# Design review: a minibinder for cbb3-type cytochrome c oxidase subunit III

The target was cbb3-type cytochrome c oxidase subunit III from Hymenobacteraceae.

Target sequence: MLIKTKFLLYSAGAAALLTLTQCFYTDKQNEGEQLYTQYCANCHMDDGSGLRNLIPPLAGADYLENHRDDLACIIRHGQTGNIVVNGKNYNQGMPGFEHLNAGQITNILNYVQTNFGNNNPRFSIQEVEKQLFKCRHLLEQ

Starting binder sequence: MKEKEEEEEKKLLKAGKKYGISENDVKELFKYEKDHPELKRAQKIFLMAVELGDEEAIKEQKKQLLKQLKRYKKEEK

Folding the sequences together gives this model.
């Protein structure tokens, strides 16, 4: 009797924890997509395809792997100058989003790194915070 | 500064007329760009595509501009 009741309580508790974990995890994934739609999709498109020779793709972009250490700073402060993505030159630049906090930048990066056919390592917020700290010192004047 | 903004709006109206963006939509895009630097950037890319004559870039950026305009209007409610 007590063993059966104890297992029922464990099963109900486990189900509740799994449900809460899935809801919380789903909300984090939706935030990255929502932030991408709001701030990035105007130029990079909903599918990360970019635009011809004007806006580099995010879908299948070698830049996302080759310049991983720069990505948080690019979102925060923008990018100028010539870059090469998948062997093509782009020099139109990108605006910065200085009002986005480290958590929001982490969510955007993780959406980009794991969508559009990309399968790149995710970012922790600590990694993003470390990047943002580095470029704060280099870009402050 | 006012002359530069009027010139940019005039270019967007001309390009919009040629490529099927209504005058009202152009005015709303210009209204919303003031608070949305990402939209302002996207409008400049559209105009650059027009200057280059890149019809595919024009088509794709137009579609995205109008989609995002609809989103901004929905959020304003």
């Amino acid at each position: 009797m007590l063993i059966k009741t104890k297992f029922l309580l464990y099963s109900a508790g486990a189900a509740a924890l799994l449900t809460l974990t899935q809801c919380f995890y789903t909300d984090k994934q939706n935030e990255g997509e929502q932030l991408y739609t709001q701030y990035c999709a105007n130029c990079h498109m909903d599918d990360g395809s970019g635009l011809r020779n004007l806006i580099p793709p995010l879908a299948g972009a070698d830049y996302l792997e080759n310049h991983r250490d720069d990505l948080a700073c690019i979102i925060r402060h923008g990018q100028t100058g010539n870059i090469v993505v998948n062997g093509k030159n782009y020099n139109q630049g990108m605006p910065g989003f200085e009002h986005l906090n480290a958590g929001q930048i982490t969510n955007i990066l993780n959406y980009v790194q794991t969508n559009f056919g990309n399968n790149n390592p995710r970012f922790s917020i600590q990694e993003v915070e470390k990047q943002l700290f580095k470029c704060r010192h280099l870009l402050e004047q | 500064m006012k002359e530069k903004e009027e010139e940019e709006e005039k270019k967007l109206l001309k390009a919009g007329k040629k490529y099927g963006i209504s005058e009202n939509d152009v005015k709303e895009l210009f209204k919303y760009e003031k608070d949305h630097p990402e939209l302002k950037r996207a409008q400049k890319i559209f105009l650059m595509a027009v200057e280059l004559g890149d019809e595919e870039a024009i088509k794709e950026q137009k579609k995205q501009l109008l989609k995002q305009l609809k989103r901004y209007k929905k959020e304003e409610k």

Nothing was measured in the laboratory; all structures and effects on binding were computed by a model.

## The helical contacts, from target Tyr39 to Phe97

The first candidate carried the binder substitutions Glu38Gln and Gln64Asn. Glu38 had rested against target Tyr39 and Phe97, while Gln64 had touched target Asn42 and Met45 and hydrogen-bonded to Asp46 and the Ala41 backbone. Predicted binding was greatly reduced, and no reliable complex emerged. The shorter asparagine may have reached its partners less well, but its effect could not be separated from that of Glu38Gln.

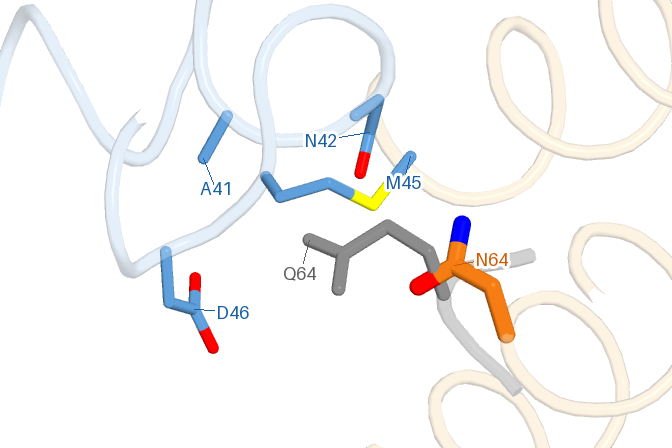
Gln64Asn beside target Ala41, Asn42, Met45 and Asp46, with the old side chain gray, the new one orange and target residues blue. Throughout, dashed lines are the polar contacts of just the one model drawn; the text counts only contacts that most of the models share.

Ile45Thr and Lys67Glu altered an isoleucine in binder helix 3 that lay against target Leu54 and Ile55, and a lysine in helix 4 that formed a salt bridge with target Asp46. The pair sharply reduced predicted binding. The binder could not be placed with confidence, possibly because a hydroxyl now faced a hydrophobic patch, or because one carboxylate faced another.

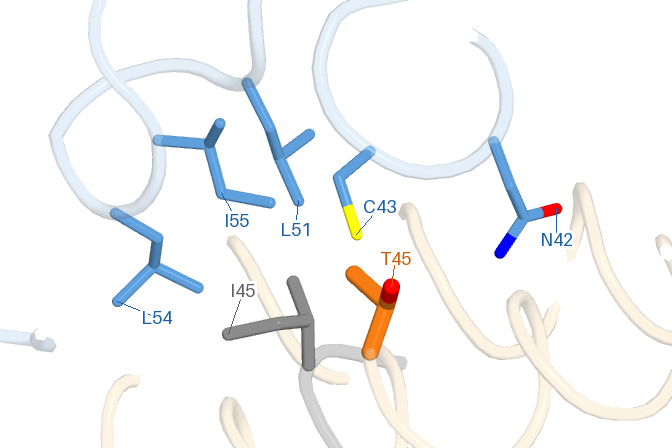
Ile45Thr near target Leu51, Leu54 and Ile55.

Met48Lys came with Glu55Lys. Met48 had contacted target Leu54 and Gln92, whereas Glu55 had no lasting partner on the target. Predicted binding improved, and this candidate became the parent sequence, the base for further substitutions. Lys48 kept only the Gln92 contact, and binder Ile45 now reached Gln92 too. These small shifts did not clearly explain the gain, to which the more positive charge may have contributed.

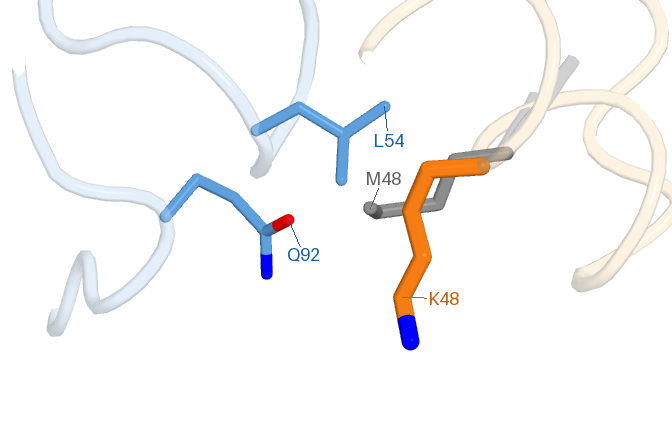
Met48Lys with target Leu54 and Gln92.

Leu39Ala and Glu60Arg changed peripheral residues: Leu39 had grazed target Asn42, and Glu60 had grazed target Met45 and Leu51. Predicted binding was essentially unchanged, so the parent sequence stayed. Ala39 remained marginal, while Arg60 leaned on target Leu51 and hydrogen-bonded to Ser49 and the Gly50 backbone. Such bonds may barely have repaid the cost of displacing water and ordering a long side chain.

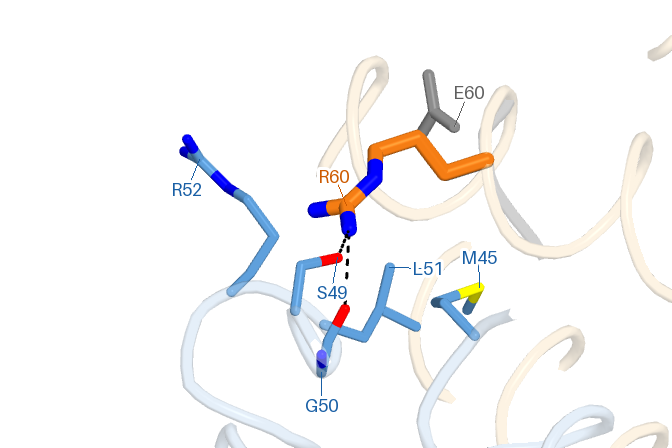
Glu60Arg alongside target Ser49, Gly50 and Leu51.

Glu38Gln was then paired with Arg41Gln. Glu38 had lain against target Tyr39 and Phe97; Arg41 had touched target Cys43, Gln92 and Pro95 and bonded to the backbone of Gln92 and Gly93. The result was improved predicted binding, and both substitutions were carried forward. Gln41 preserved those backbone bonds. Binder Gln38 kept its aromatic neighbors, added contact with target Asn42 and bonded to the backbone of target Gln38. Binder Pro37 also met target Phe97, while binder Lys48 left Gln92. Neutral amides, which both donate and accept hydrogen bonds, seemed to suit this uncharged surface, although neither substitution was tested alone.

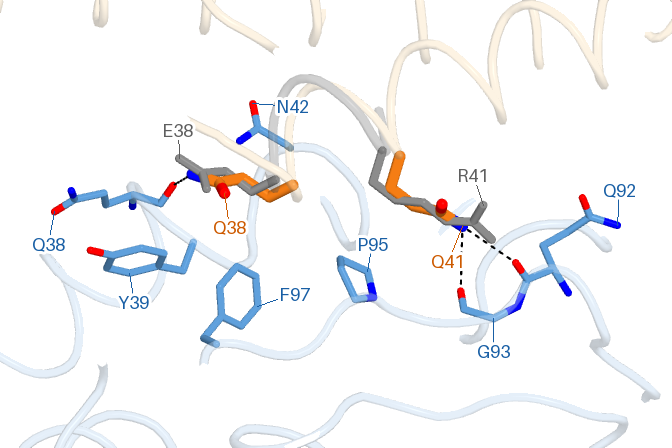
Glu38Gln and Arg41Gln among target Gln38, Tyr39, Asn42, Gln92, Gly93, Pro95 and Phe97.

## Around target Asn42 and Arg52

Leu52Phe and Gln68Met replaced a leucine that had skimmed target Leu54 and a glutamine that had rested on target Asn42. Predicted binding was reduced. Phe52 settled against Leu54 and Met68 stayed on Asn42, but amid other rearrangements binder Gln38 and Ala42 lost Asn42, and binder Gln41 lost target Cys43. The added contacts apparently did not compensate for this loosening.

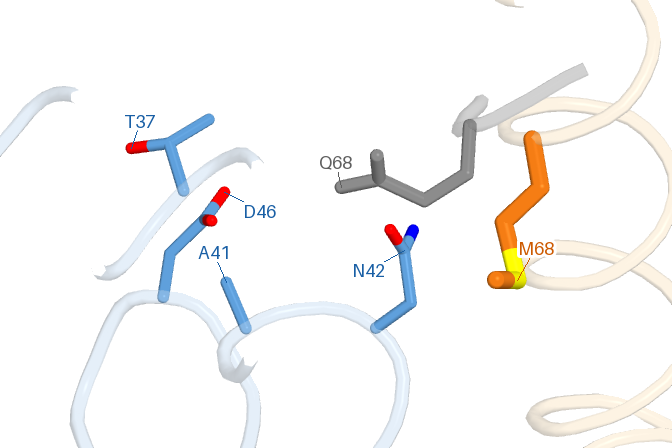
Gln68Met near target Thr37, Ala41, Asn42 and Asp46.

Another candidate combined Gln41Asn with Ala42Tyr. Gln41 had bonded to the target backbone at Gln92 and Gly93, and Ala42 had sat against target Asn42. A large reduction in predicted binding followed, with no dependable bound arrangement. Asparagine may have been too short to reach that backbone, or tyrosine too large for the space alanine had occupied.

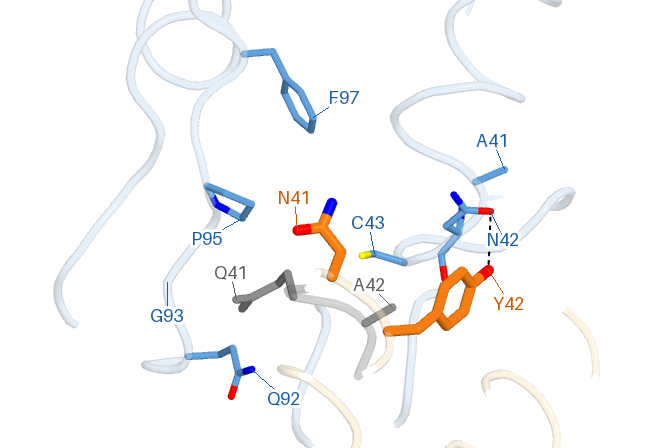
Gln41Asn and Ala42Tyr with target Asn42, Cys43, Gln92 and Gly93.

Glu56Ala and Lys67Arg involved a contact with target Arg52 and the salt bridge to target Asp46, respectively. Together they reduced predicted binding. Both interactions survived, but binder Gln61 lost its hydrogen bond to the target Asn42 backbone. That indirect loss may have mattered, since the local contacts offered little explanation.

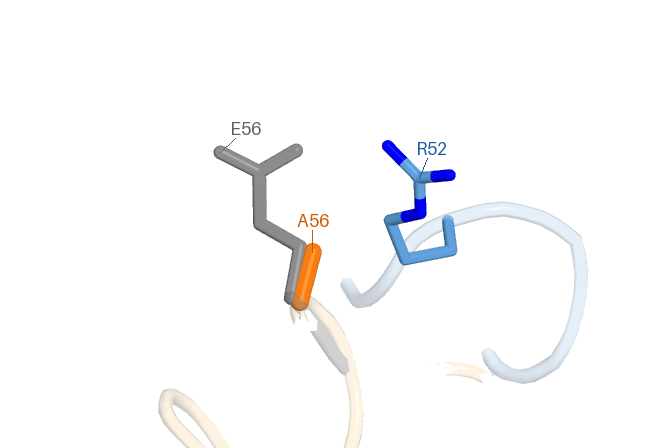
Glu56Ala next to target Arg52.

Asp54Gly, Glu60Tyr and Gln68His were introduced together. Asp54 had formed a salt bridge with target Arg52, and in this parent sequence Glu60 and Gln68 touched target Leu51 and Asn42. Predicted binding was strongly reduced, and the binder's position became uncertain. Glycine removed the bridging carboxylate and could have loosened the binder's loop, though either new ring might also have fitted poorly.

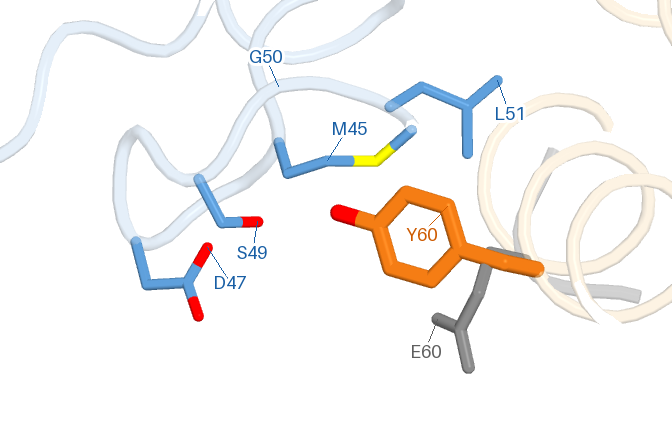
Glu60Tyr, overlaid on the parent sequence's pose, near target Met45, Ser49, Gly50 and Leu51.

Gln64Val and Tyr72Asp changed hydrogen-bonding residues: Gln64 had engaged target Asp46 and the Ala41 backbone, and Tyr72 had engaged target Asn42. Here predicted binding was greatly reduced. Val64 still touched target Asn42 and Met45 but made no hydrogen bond to the target, and Asp72 had no persistent contact. Losing these polar anchors was the likely cause.

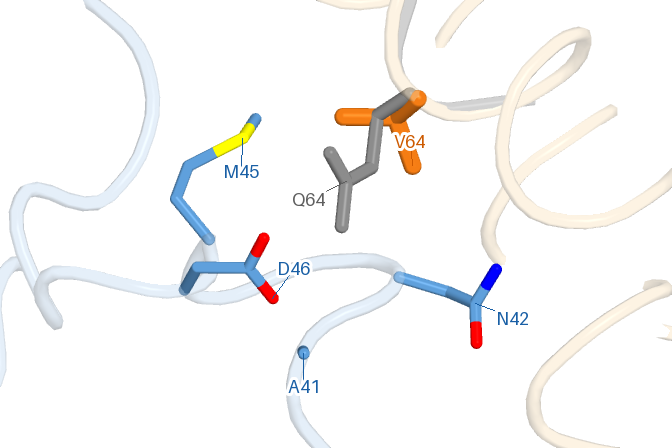
Gln64Val facing target Ala41, Asn42, Met45 and Asp46.

Glu56Ile, Gln61Met and Gln64Asn all lay in helix 4. Glu56 had touched target Arg52, Gln61 had touched target Leu51 and bonded to the Asn42 backbone, and Gln64 had bonded to target Ala41 and Asp46. They left predicted binding about unchanged and were not kept. Ile56 and Met61 retained the packing, while binder Arg71 lost its packing against target Gln38. Asn64 gave up Asp46 but bonded to the backbone of both Ala41 and Asn42, perhaps replacing the bond lost at position 61. Gln64Asn was thus tolerable in at least one setting.

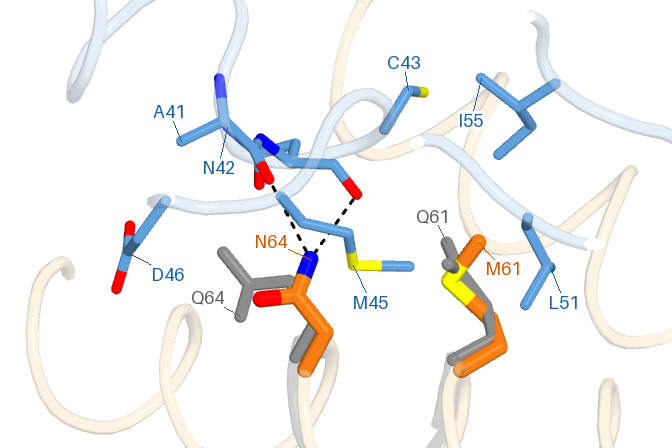
Gln64Asn and Gln61Met with target Ala41, Asn42, Met45, Asp46 and Leu51.

## The target's Leu51–Ile55 loop and its neighbors

Ala42Leu and Ala57Glu enlarged two alanines, the first against target Asn42 and the second against target Leu51 and Arg52. Predicted binding was severely reduced, leaving no trustworthy model of the complex. Although glutamate could in principle pair with Arg52, one or both sites probably lacked room for a larger side chain.

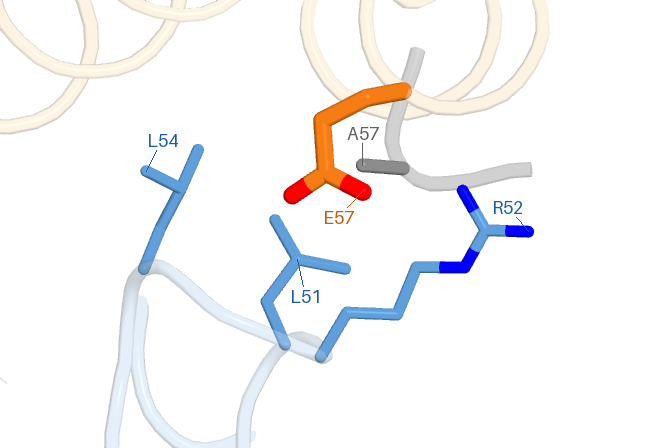
Ala57Glu beside target Leu51, Arg52 and Leu54.

The next candidate carried Gln43Leu, Ile45Val and Glu56Lys. Gln43 had made no regular target contact, Ile45 had touched target Leu54, Ile55 and Gln92, and Glu56 had touched target Arg52. With predicted binding improved, all three entered the parent sequence. Leu43 stayed off the interface, Val45 kept Leu54 and Ile55 but lost Gln92, and Lys56 lay against Arg52 despite their like charges. The contacts did not account for the gain; a better fit of valine or an effect of leucine within the binder were possibilities.

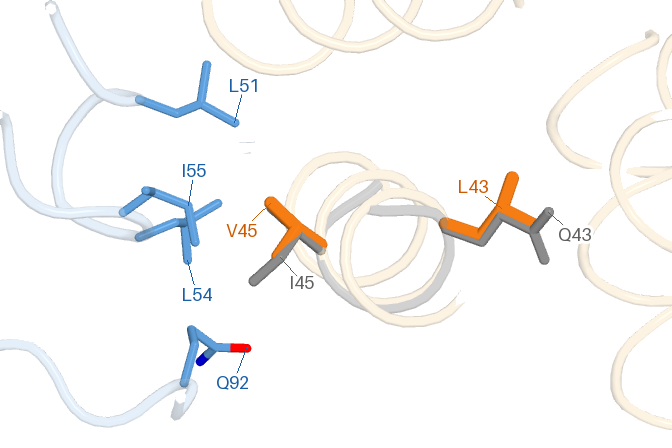
Ile45Val and Gln43Leu with target Leu51, Leu54, Ile55 and Gln92.

Leu39Asp and Ala49Leu were combined with Arg71His. Leu39 and Ala49 had only brushed target Asn42 and Leu54, respectively, while Arg71 had rested on target Gln38 and bonded to its backbone. This combination greatly reduced predicted binding. Asp39 bonded to Asn42 and Leu49 met target Leu51 and Leu54, but His71 fell out of contact, binder Gln38 left Asn42 and binder Lys56 left target Arg52. Histidine's shorter reach or crowding at position 49 may have outweighed the additions.

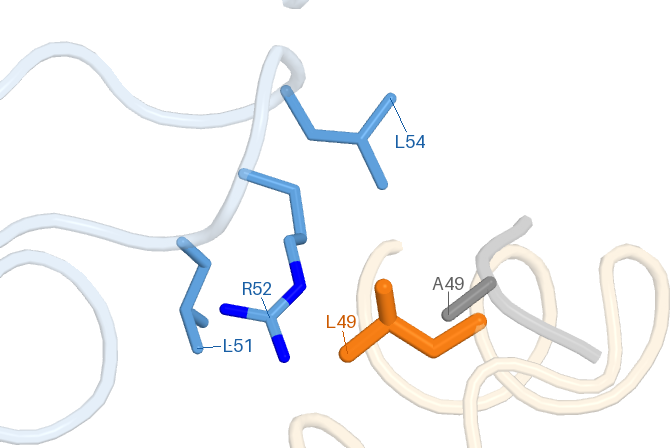
Ala49Leu near target Leu51, Arg52 and Leu54.

Gln38His, Leu39Ile and Ala49Arg followed. Binder Gln38 had bonded to the target Gln38 backbone and touched target Tyr39, Asn42 and Phe97; Leu39 and Ala49 had lightly met target Asn42 and Leu54. Predicted binding was much reduced. His38 kept only the aromatic contacts, Ile39 stayed peripheral, and Arg49 reached target Met45, Leu51 and the Gly50 backbone. The binder shifted, separating its Pro37 from target Phe97 and its Val45 from Leu54, and breaking its Gln41 bond to target Gln92. Bulk at position 49 was again a plausible contributor.

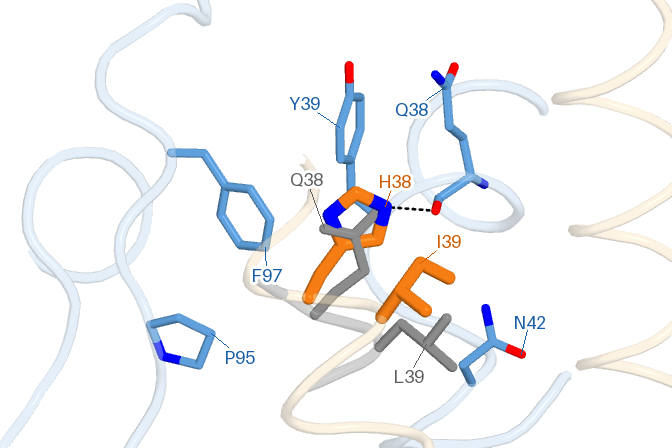
Gln38His and Leu39Ile among target Gln38, Tyr39, Asn42 and Phe97.

## The polar face of binder helix 4

Asp54Asn and Gln61Val replaced the aspartate paired with target Arg52 and the glutamine that touched target Leu51 and bonded to the Asn42 backbone. The reduction in predicted binding was large. Asn54 scarcely reached Arg52, Val61 kept only Leu51, and binder Val45 lost target Leu54. Because Gln61Met had been tolerated, the missing salt bridge was a reasonable suspect, but that earlier candidate had a possible compensating bond, and valine also suits helices less well than methionine.

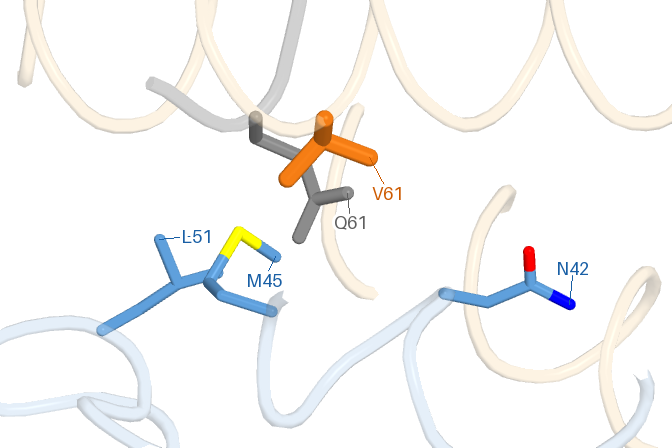
Gln61Val with target Asn42, Met45 and Leu51.

Lys56Glu, Gln64Tyr and Arg71Glu were tried together. Lys56 had lain beside target Arg52, Gln64 had bonded to target Ala41 and Asp46, and Arg71 had held target Gln38. Predicted binding was reduced. Glu56 still touched Arg52, now without the like charge, and Tyr64 covered target Ala41, Asn42 and Met45 and bonded to the Asp46 backbone. However, Glu71 disengaged, and binder Gln68 and Tyr72 lost their bonds to target Thr37 and Asn42. This end of helix 4 had probably loosened.

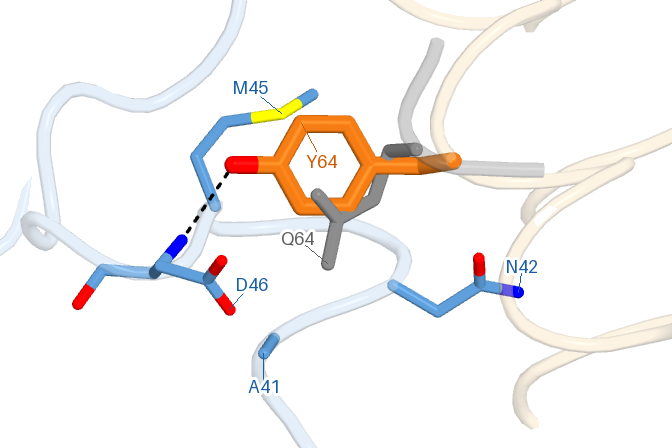
Gln64Tyr against target Ala41, Asn42, Met45 and Asp46.

## The interface as a whole

The best design combined Glu38Gln, Arg41Gln, Gln43Leu, Ile45Val, Met48Lys, Glu55Lys and Glu56Lys. Its predicted binding was greatly improved over the start, and its interface was modelled with confidence.

Final binder sequence: MKEKEEEEEKKLLKAGKKYGISENDVKELFKYEKDHPQLKQALKVFLKAVELGDKKAIKEQKKQLLKQLKRYKKEEK

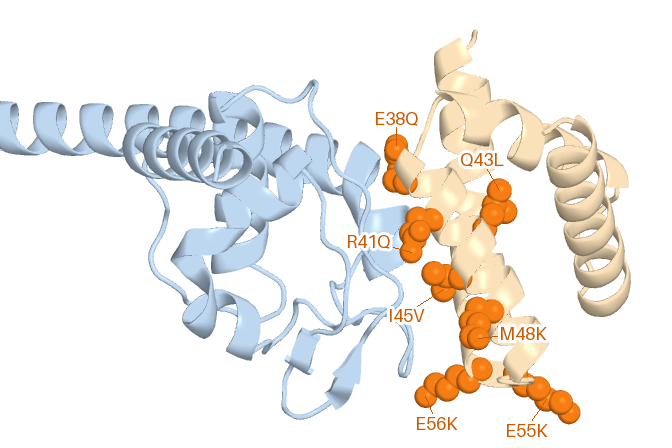
The final complex, with the target pale blue, the binder pale orange and side chains that differ from the start as orange spheres.

The predictions favored a binder that hydrogen-bonded to the target's backbone through glutamines at 38, 41, 61, 64 and 68, with Arg71 holding target Gln38 and Tyr72 holding target Asn42. They favored compact nonpolar residues where the surfaces met closely: Pro37 on target Pro95 and Phe97, Val45 on target Leu54 and Ile55, and alanines at 42 and 57. Salt bridges from binder Asp54 to target Arg52 and from binder Lys67 to target Asp46 persisted in the best design, whereas position 56 did not need a complementary charge.

Since substitutions always came in groups, the warnings about single positions remained inferences. The predictions argued against enlarging binder positions 42, 49 and 57, shortening Gln41, making 45 polar, removing the charges at 54, 67 or 71, and stripping the hydrogen bonds from 64 and 72 together. New contacts at the rim did not improve predicted binding when established ones around target Asn42 were given up.